Researcher: What surface of the target does this nanobody cover?

Modeller: A patch on a thioesterase domain-containing protein from Lactobacillaceae, where a strand lies beside a helix and its neighbouring loops. All structures and binding effects here are computed, not measured.

Researcher: The target sequence is: MNILENFGIKIQHLDPQKTEITMAVTDRTKQPYGLLHGGMNSVLAETAASLAANAYLPEEKVAVGVNIETHHLKAVTGGELSAQATPLHLGQRLMVYQVAIHLVGNPELTSMSTVTLTAQPAPK

The starting binder is: QLQLVESGGGLVQAGGSLRLSCTASGSLSSTGWFRQGPGKEREFVAVIMGRGRNKYYVDSVKGRFTISRDNAKNTLYLQMNSLKSEDTAVYYCAARRDSEGGKQYWGKGTRVTVSS

Modelled complex:
């Protein structure tokens, strides 16, 4: 079972110029005191960016994560999160995405990330 | 200069099936289907990438639609089962070309109408 299935991540749009995924905030994603685990912001951000980057690359290449920087801007206790990846840079070797996260129905950011990926040969 | 030609649209009763095809004039990279319903913006339906190993769907069609590709024929397919009236739309093939920096090309669309 992959990370999308394990966390109930749904794809709303998938394109190199814009990728949106959503995830419900459940007990599986929270810390014991009822707040979303901050690491879930990074998981969503890297997932959205990786999907977008792989849609951009030629089929002989795959995107591999190099770096992620995540800002946790607001505490989250429930609802559904939307993560939207848009490119800052798309090259032959490096791809950089900005990923904005907010609660569905509320445009205020709950997290913002920058994700750097590199192109590597695809597995056969 | 990549040309994409969709076919297979038509009128079908709810619960029915259709198979859409999209034939490309050249080799493909990331390819997918989008649709535009009456009075709505164009929305993502499905994409196939990684030489056919990776398939992704919008949640509303998951389990009902299957994307596939025949690389030898440069042809993309969308098998649509258990059709609902909400699936009524013009369906567009989209493809990126490996040799042109990932430029995205669109077909002219094929109409699918699902009647109750």
């Amino acid at each position: 079972m992959n990370i999308l299935e394990n966390f109930g991540i749904k794809i709303q749009h998938l394109d190199p110029q814009k990728t949106e995924i959503t995830m419900a905030v459940t007990d599986r994603t929270k810390q014991p005191y009822g707040l979303l685990h901050g690491g879930m912001n990074s998981v969503l951000a890297e997932t959205a960016a990786s999907l977008a980057a792989n849609a951009y690359l030629p089929e002989e290449k795959v995107a591999v994560g190099v770096n992620i920087e995540t800002h946790h801007l607001k505490a989250v206790t429930g609802g559904e999160l939307s993560a939207q990846a848009t490119p800052l840079h798309l090259g032959q070797r490096l791809m950089v995405y900005q990923v904005a996260i907010h609660l569905v129905g509320n445009p205020e950011l709950t997290s913002m990330s920058t994700v750097t990926l590199t192109a590597q040969p695809a597995p056969k | 200069q990549l040309q994409l030609v969709e076919s297979g649209g038509g009128l079908v009763q709810a619960g029915g099936s259709l198979r859409l095809s999209c034939t490309a004039s050249g080799s493909l990279s990331s390819t997918g289907w989008f649709r535009q319903g009456p009075g709505k913006e164009r929305e993502f339906v499905a994409v196939i990438m990684g030489r056919g190993r990776n398939k992704y769907y919008v949640d509303s069609v998951k389990g009902r639609f299957t994307i596939s590709r025949d690389n030898a024929k440069n042809t993309l397919y969308l098998q649509m089962n258990s059709l609902k009236s909400e699936d009524t739309a013009v369906y567009y093939c989209a493809a990126r070309r490996d040799s042109e920096g990932g430029k995205q090309y669109w077909g002219k669309g094929t109409r699918v109408t699902v009647s109750s």

Numbering is sequential along each chain, with no antibody scheme. Taking this binder as the reference, what about tyrosine in place of Val47, histidine in place of Met49 and tryptophan in place of Arg96?

Modeller: Val47 touches target Leu14, Met49 target Leu14, Asn54 and Ala55, and Arg96 target Pro16. The variant scores below the reference. New hydrogen bonds reach the target helix, but binder Arg51 loses its bond to target Glu59. No single swap can be blamed.

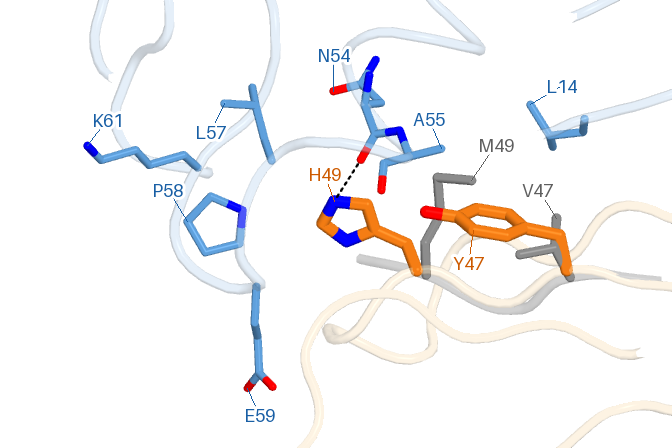
Histidine in place of Met49 and tyrosine in place of Val47 near target Leu14, Asn54 and Ala55, with old side chains gray, new ones orange and target residues blue. Only one of the repeated predictions is pictured each time, with dashes for its possible hydrogen bonds; the description keeps to bonds found in a majority of the models.

Researcher: And histidine in place of Gly50?

Modeller: Gly50 grazes target Glu59. Predicted binding is essentially unchanged, so the reference stays. Histidine meets target Asn54, Val62 and the Lys61 backbone without evident benefit.

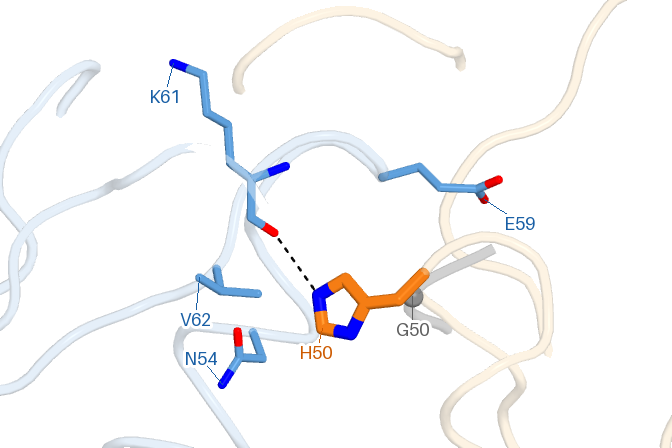
Histidine in place of Gly50, near target Asn54, Lys61 and Val62.

Researcher: Aspartate in place of Ser30, with serine in place of Arg51?

Modeller: Ser30 rests on target Ala55, while Arg51 lies against target Glu59 and bonds to it through its backbone. The calculation strongly disfavors this variant and finds no reliable bound arrangement. A more negative binder may suit that acidic loop poorly.

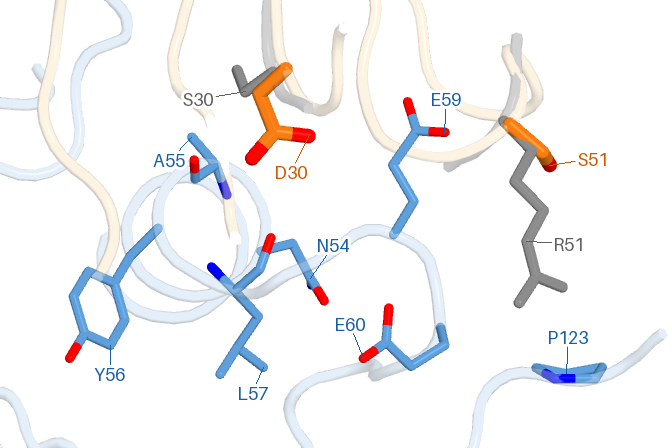
Aspartate in place of Ser30 and serine in place of Arg51, overlaid on the reference pose near target Ala55 and Glu59.

Researcher: What about phenylalanine in place of Ser30?

Modeller: Replacing that small contact with target Ala55 is predicted to strengthen binding, and this variant becomes the reference. The ring spans target Pro16 and Ala55, probably burying nonpolar surface that serine cannot cover.

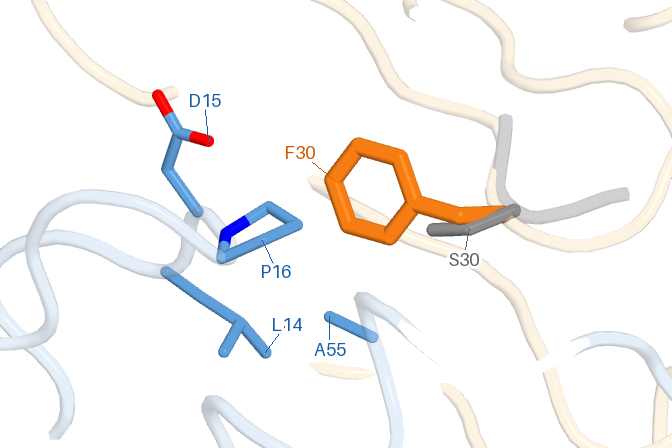
Phenylalanine in place of Ser30, near target Pro16 and Ala55.

Researcher: Arginine in place of Asp98?

Modeller: Asp98 now bonds to the backbone of target Glu59, close to the similarly charged Glu60. The swap is disfavored by the calculation. Arginine only brushes target Glu60, suggesting that the lost hydrogen bond matters more than relieving repulsion.

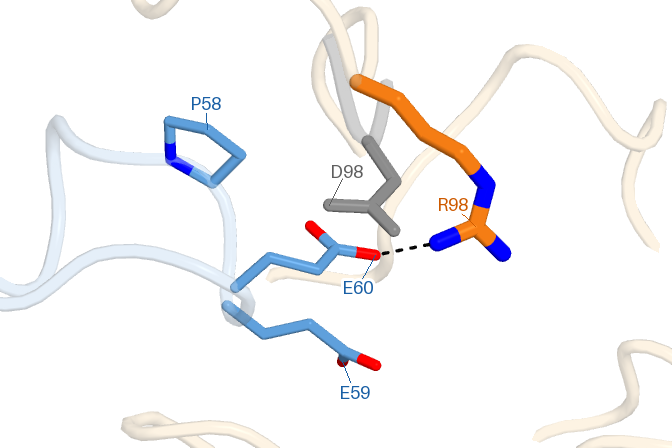
Arginine in place of Asp98, near target Glu59 and Glu60.

Researcher: How does lysine in place of Phe30 fare?

Modeller: Phe30 covers target Pro16 and Ala55. Lysine is predicted to weaken binding greatly. It keeps target Ala55 and bonds to the Leu57 backbone but leaves Pro16, so a flexible, charged chain seems a poor substitute for the ring.

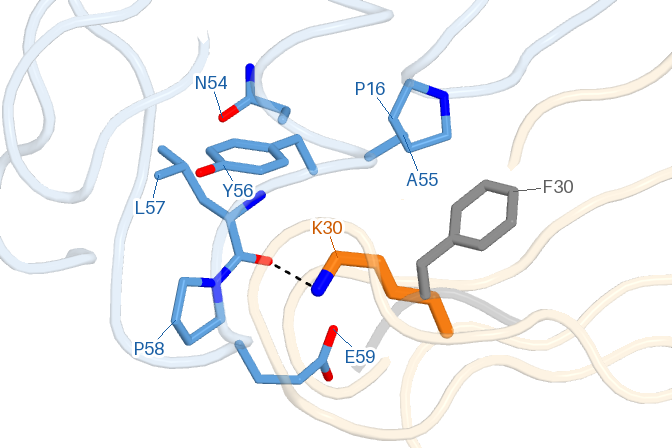
Lysine in place of Phe30, near target Pro16, Ala55 and Leu57.

Researcher: Tryptophan in place of Gln104?

Modeller: Gln104 skims target Asp15 and Pro16. The variant scores about level and is not kept. Tryptophan reaches target Pro16 and Ala55, bonding to the latter's backbone, but binder Phe30 loses that alanine. Gains and losses may cancel.

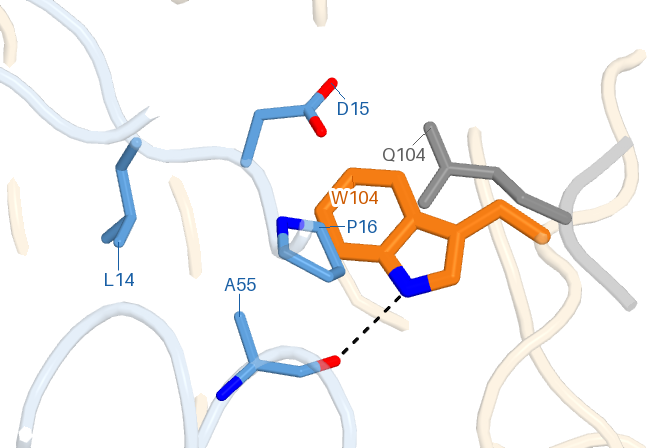
Tryptophan in place of Gln104, near target Pro16 and Ala55.

Researcher: What does histidine in place of Gly50 do on the present reference?

Modeller: Here the Gly50 backbone bonds to target Glu59. This time the variant scores below the reference. Histidine again meets target Asn54, Lys61 and Val62, but binder positions 50 and 98 lose their bonds to target Glu59. Its cost apparently depends on the contacts already present.

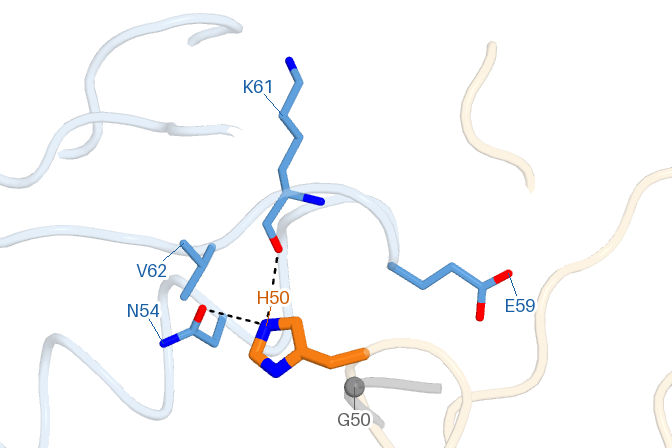
Histidine in place of Gly50, near target Asn54, Glu59 and Lys61.

Researcher: Phenylalanine in place of Leu28, aspartate in place of Gly52 and alanine in place of Gly101?

Modeller: Leu28 and Gly52 hardly reach target Glu59, and Gly101 grazes target Tyr56. The combination is predicted to weaken binding. None of the new residues makes firm contact, and binder Arg51 approaches the likewise positive target Lys124, but the cause is unclear.

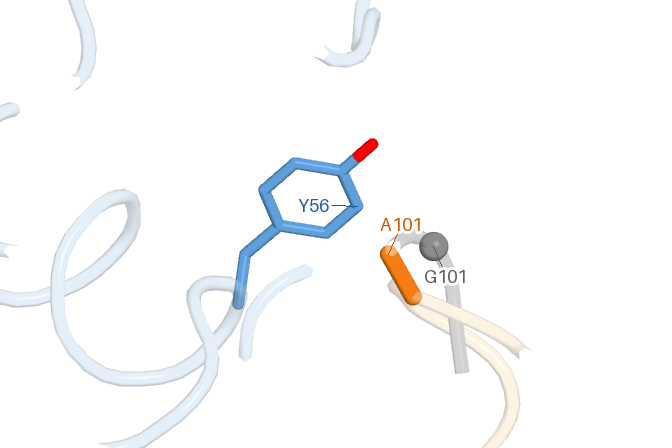
Alanine in place of Gly101, near target Tyr56.

Researcher: And lysine in place of Arg96, with methionine in place of Gly102?

Modeller: Arg96 lies against target Pro16 and Tyr56, while Gly102 has no lasting contact. The pair is favored by the calculation and becomes the reference. Lysine adds a bond to the target Tyr56 backbone, and methionine covers target Pro16, Gln17, Tyr56 and Leu90. Either could explain the gain.

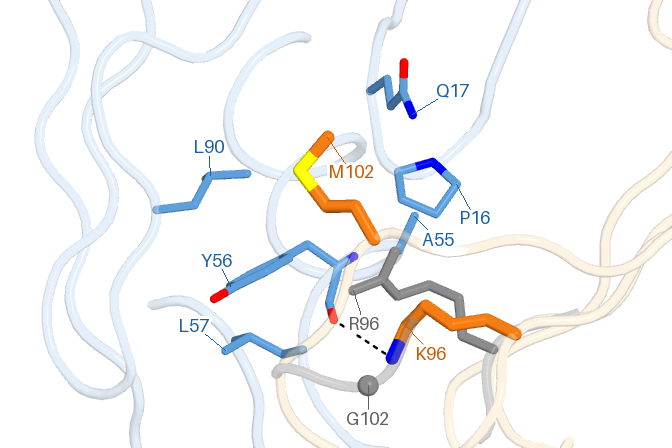
Lysine in place of Arg96 and methionine in place of Gly102, near target Pro16, Tyr56 and Leu90.

Researcher: Tryptophan in place of Met49, with tyrosine in place of Lys96?

Modeller: Met49 touches target Asn54 and Ala55, and Lys96 holds target Pro16 and Tyr56. This variant scores far below the reference. It has no dependable pose, so crowding by the larger rings is only a guess.

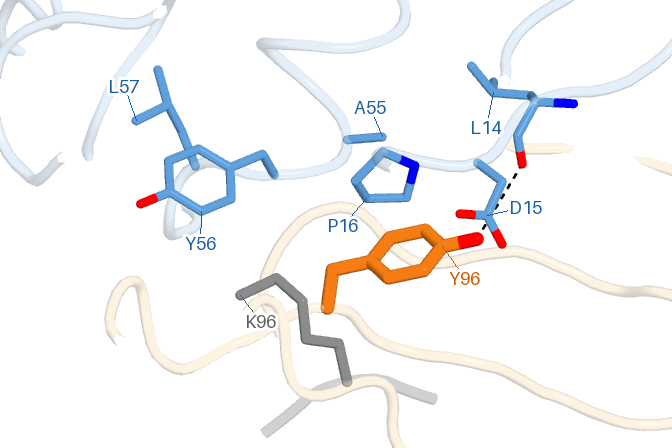
Tyrosine in place of Lys96, with target Pro16 and Tyr56.

Researcher: Methionine in place of Leu28, threonine in place of Lys55 and leucine in place of Gln104?

Modeller: Leu28 brushes target Glu59, Lys55 has no stable partner, and Gln104 now touches target Pro16. Together the swaps are predicted to strengthen binding, and all enter the reference. Leucine covers target Asp15 and Pro16, while the other two gain no contacts. That points to leucine, though no variant isolates it.

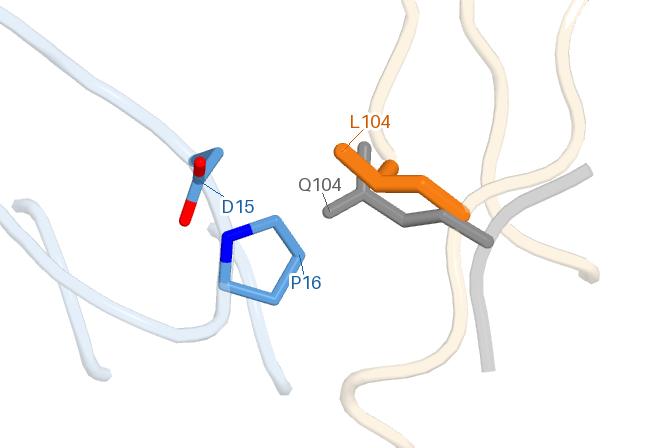
Leucine in place of Gln104, near target Asp15 and Pro16.

Researcher: Serine in place of Gly50, arginine in place of the binder's Tyr56 and leucine in place of Gly101?

Modeller: The glycine backbones bond to target Glu59 and Tyr56 respectively, and binder Tyr56 sits on target Leu4, Ile11, Leu14 and Leu51. The calculation strongly disfavors the variant. Serine keeps its bond, leucine trades its bond for packing, and arginine loses target Leu4. Charge on that hydrophobic cluster is a plausible cause, as is the missing bond.

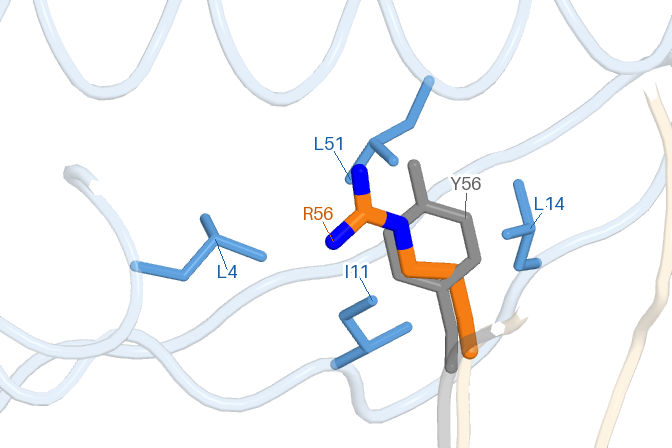
Arginine in place of binder Tyr56, near target Leu4, Ile11, Leu14 and Leu51.

Researcher: What about serine in place of Phe30, with isoleucine in place of Leu104?

Modeller: Both old residues touch target Asp15 and Pro16, and Phe30 also reaches target Leu14 and Ala55. Binding is predicted to weaken sharply. Serine only bonds to the target Ala55 backbone, and isoleucine scarcely reaches Pro16, so lost packing is the likely reason.

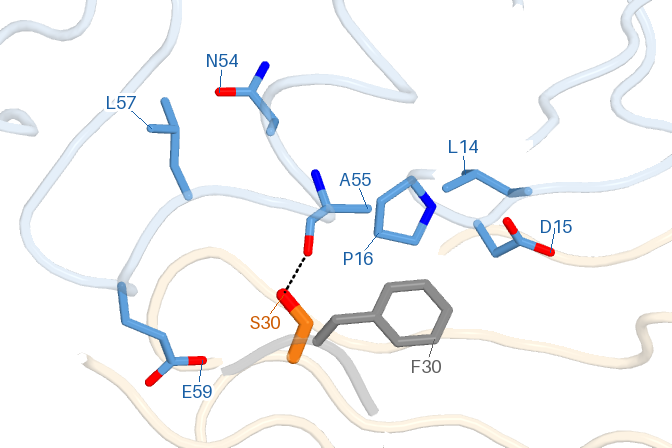
Serine in place of Phe30, near target Leu14, Pro16 and Ala55.

Researcher: Tyrosine in place of Phe30, with serine in place of Met102?

Modeller: Phe30 covers that same patch, and Met102 touches target Pro16, Gln17 and Leu90. The calculation has no clear preference, so the reference stands. Tyrosine keeps the ring's contacts and bonds to the target Leu14 backbone. Serine loses target Leu90 but bonds to the Pro16 backbone. Both may be tolerated, or their effects may offset.

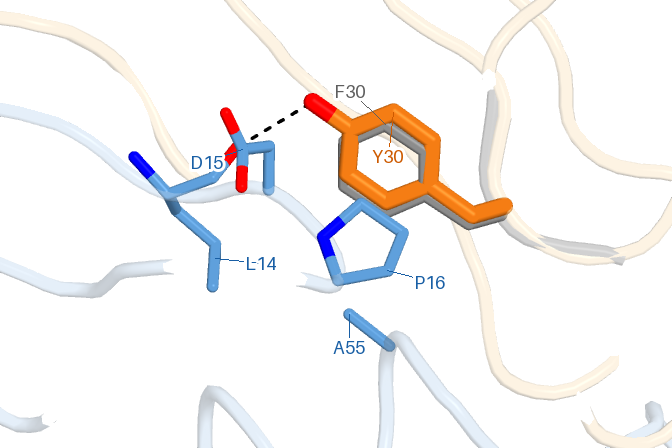
Tyrosine in place of Phe30, near target Leu14, Asp15, Pro16 and Ala55.

Researcher: Isoleucine in place of Glu100, with threonine in place of Met102?

Modeller: Glu100 touches target Tyr56, Pro58 and Gln92 and forms a salt bridge with Lys61, while Met102 lies on target Pro16, Gln17 and Leu90. The variant roughly ties with the reference and is not kept. The salt bridge and the target Leu90 contact disappear, but most packing survives, suggesting that neither is essential.

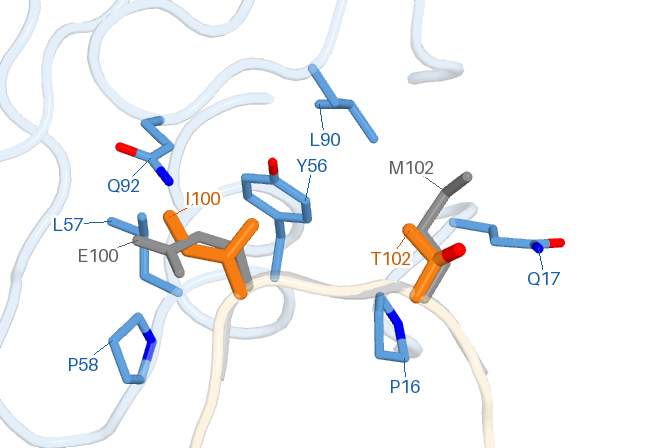
Isoleucine in place of Glu100 and threonine in place of Met102, near target Pro16, Tyr56 and Pro58.

Researcher: Which design comes out best overall?

Modeller: The one carrying Met28, Phe30, Thr55, Lys96, Met102 and Leu104. It scores far above the start, with a confidently predicted interface. Its sequence is: QLQLVESGGGLVQAGGSLRLSCTASGSMSFTGWFRQGPGKEREFVAVIMGRGRNTYYVDSVKGRFTISRDNAKNTLYLQMNSLKSEDTAVYYCAAKRDSEGMKLYWGKGTRVTVSS

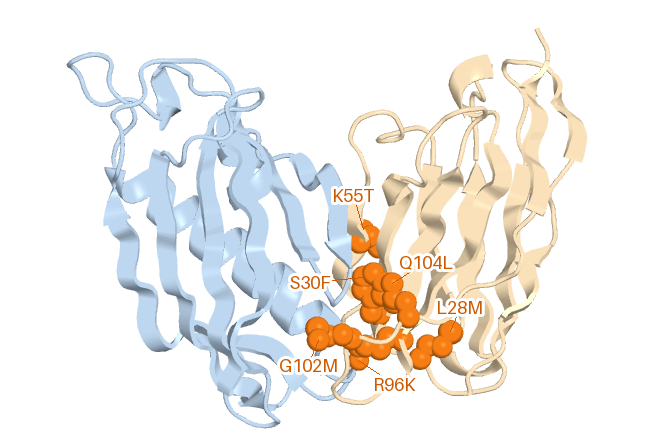
The whole final complex, with the target pale blue, the binder pale orange and side chains that differ from the start as orange spheres.

Researcher: So what does this target want from a binder?

Modeller: The predictions favor an aromatic ring at binder position 30, over target Pro16 and Ala55. They also favor keeping binder Tyr56 on the hydrophobic cluster around target Leu14, which binder Phe44 and Val47 also touch. Binder Lys96 and Leu104 add cover around target Pro16, though their support comes from combined swaps. Binder positions 100 and 102 appear more permissive.

Along the target's helix end and acidic loop, the favored design keeps hydrogen bonds from binder Gly50, Arg51, Asp98 and Gly101. The predictions argue against small or charged residues at binder position 30, arginine at 98 and histidine at 50 and, less certainly, against charge at 56 or bulky rings at 49 and 96 together.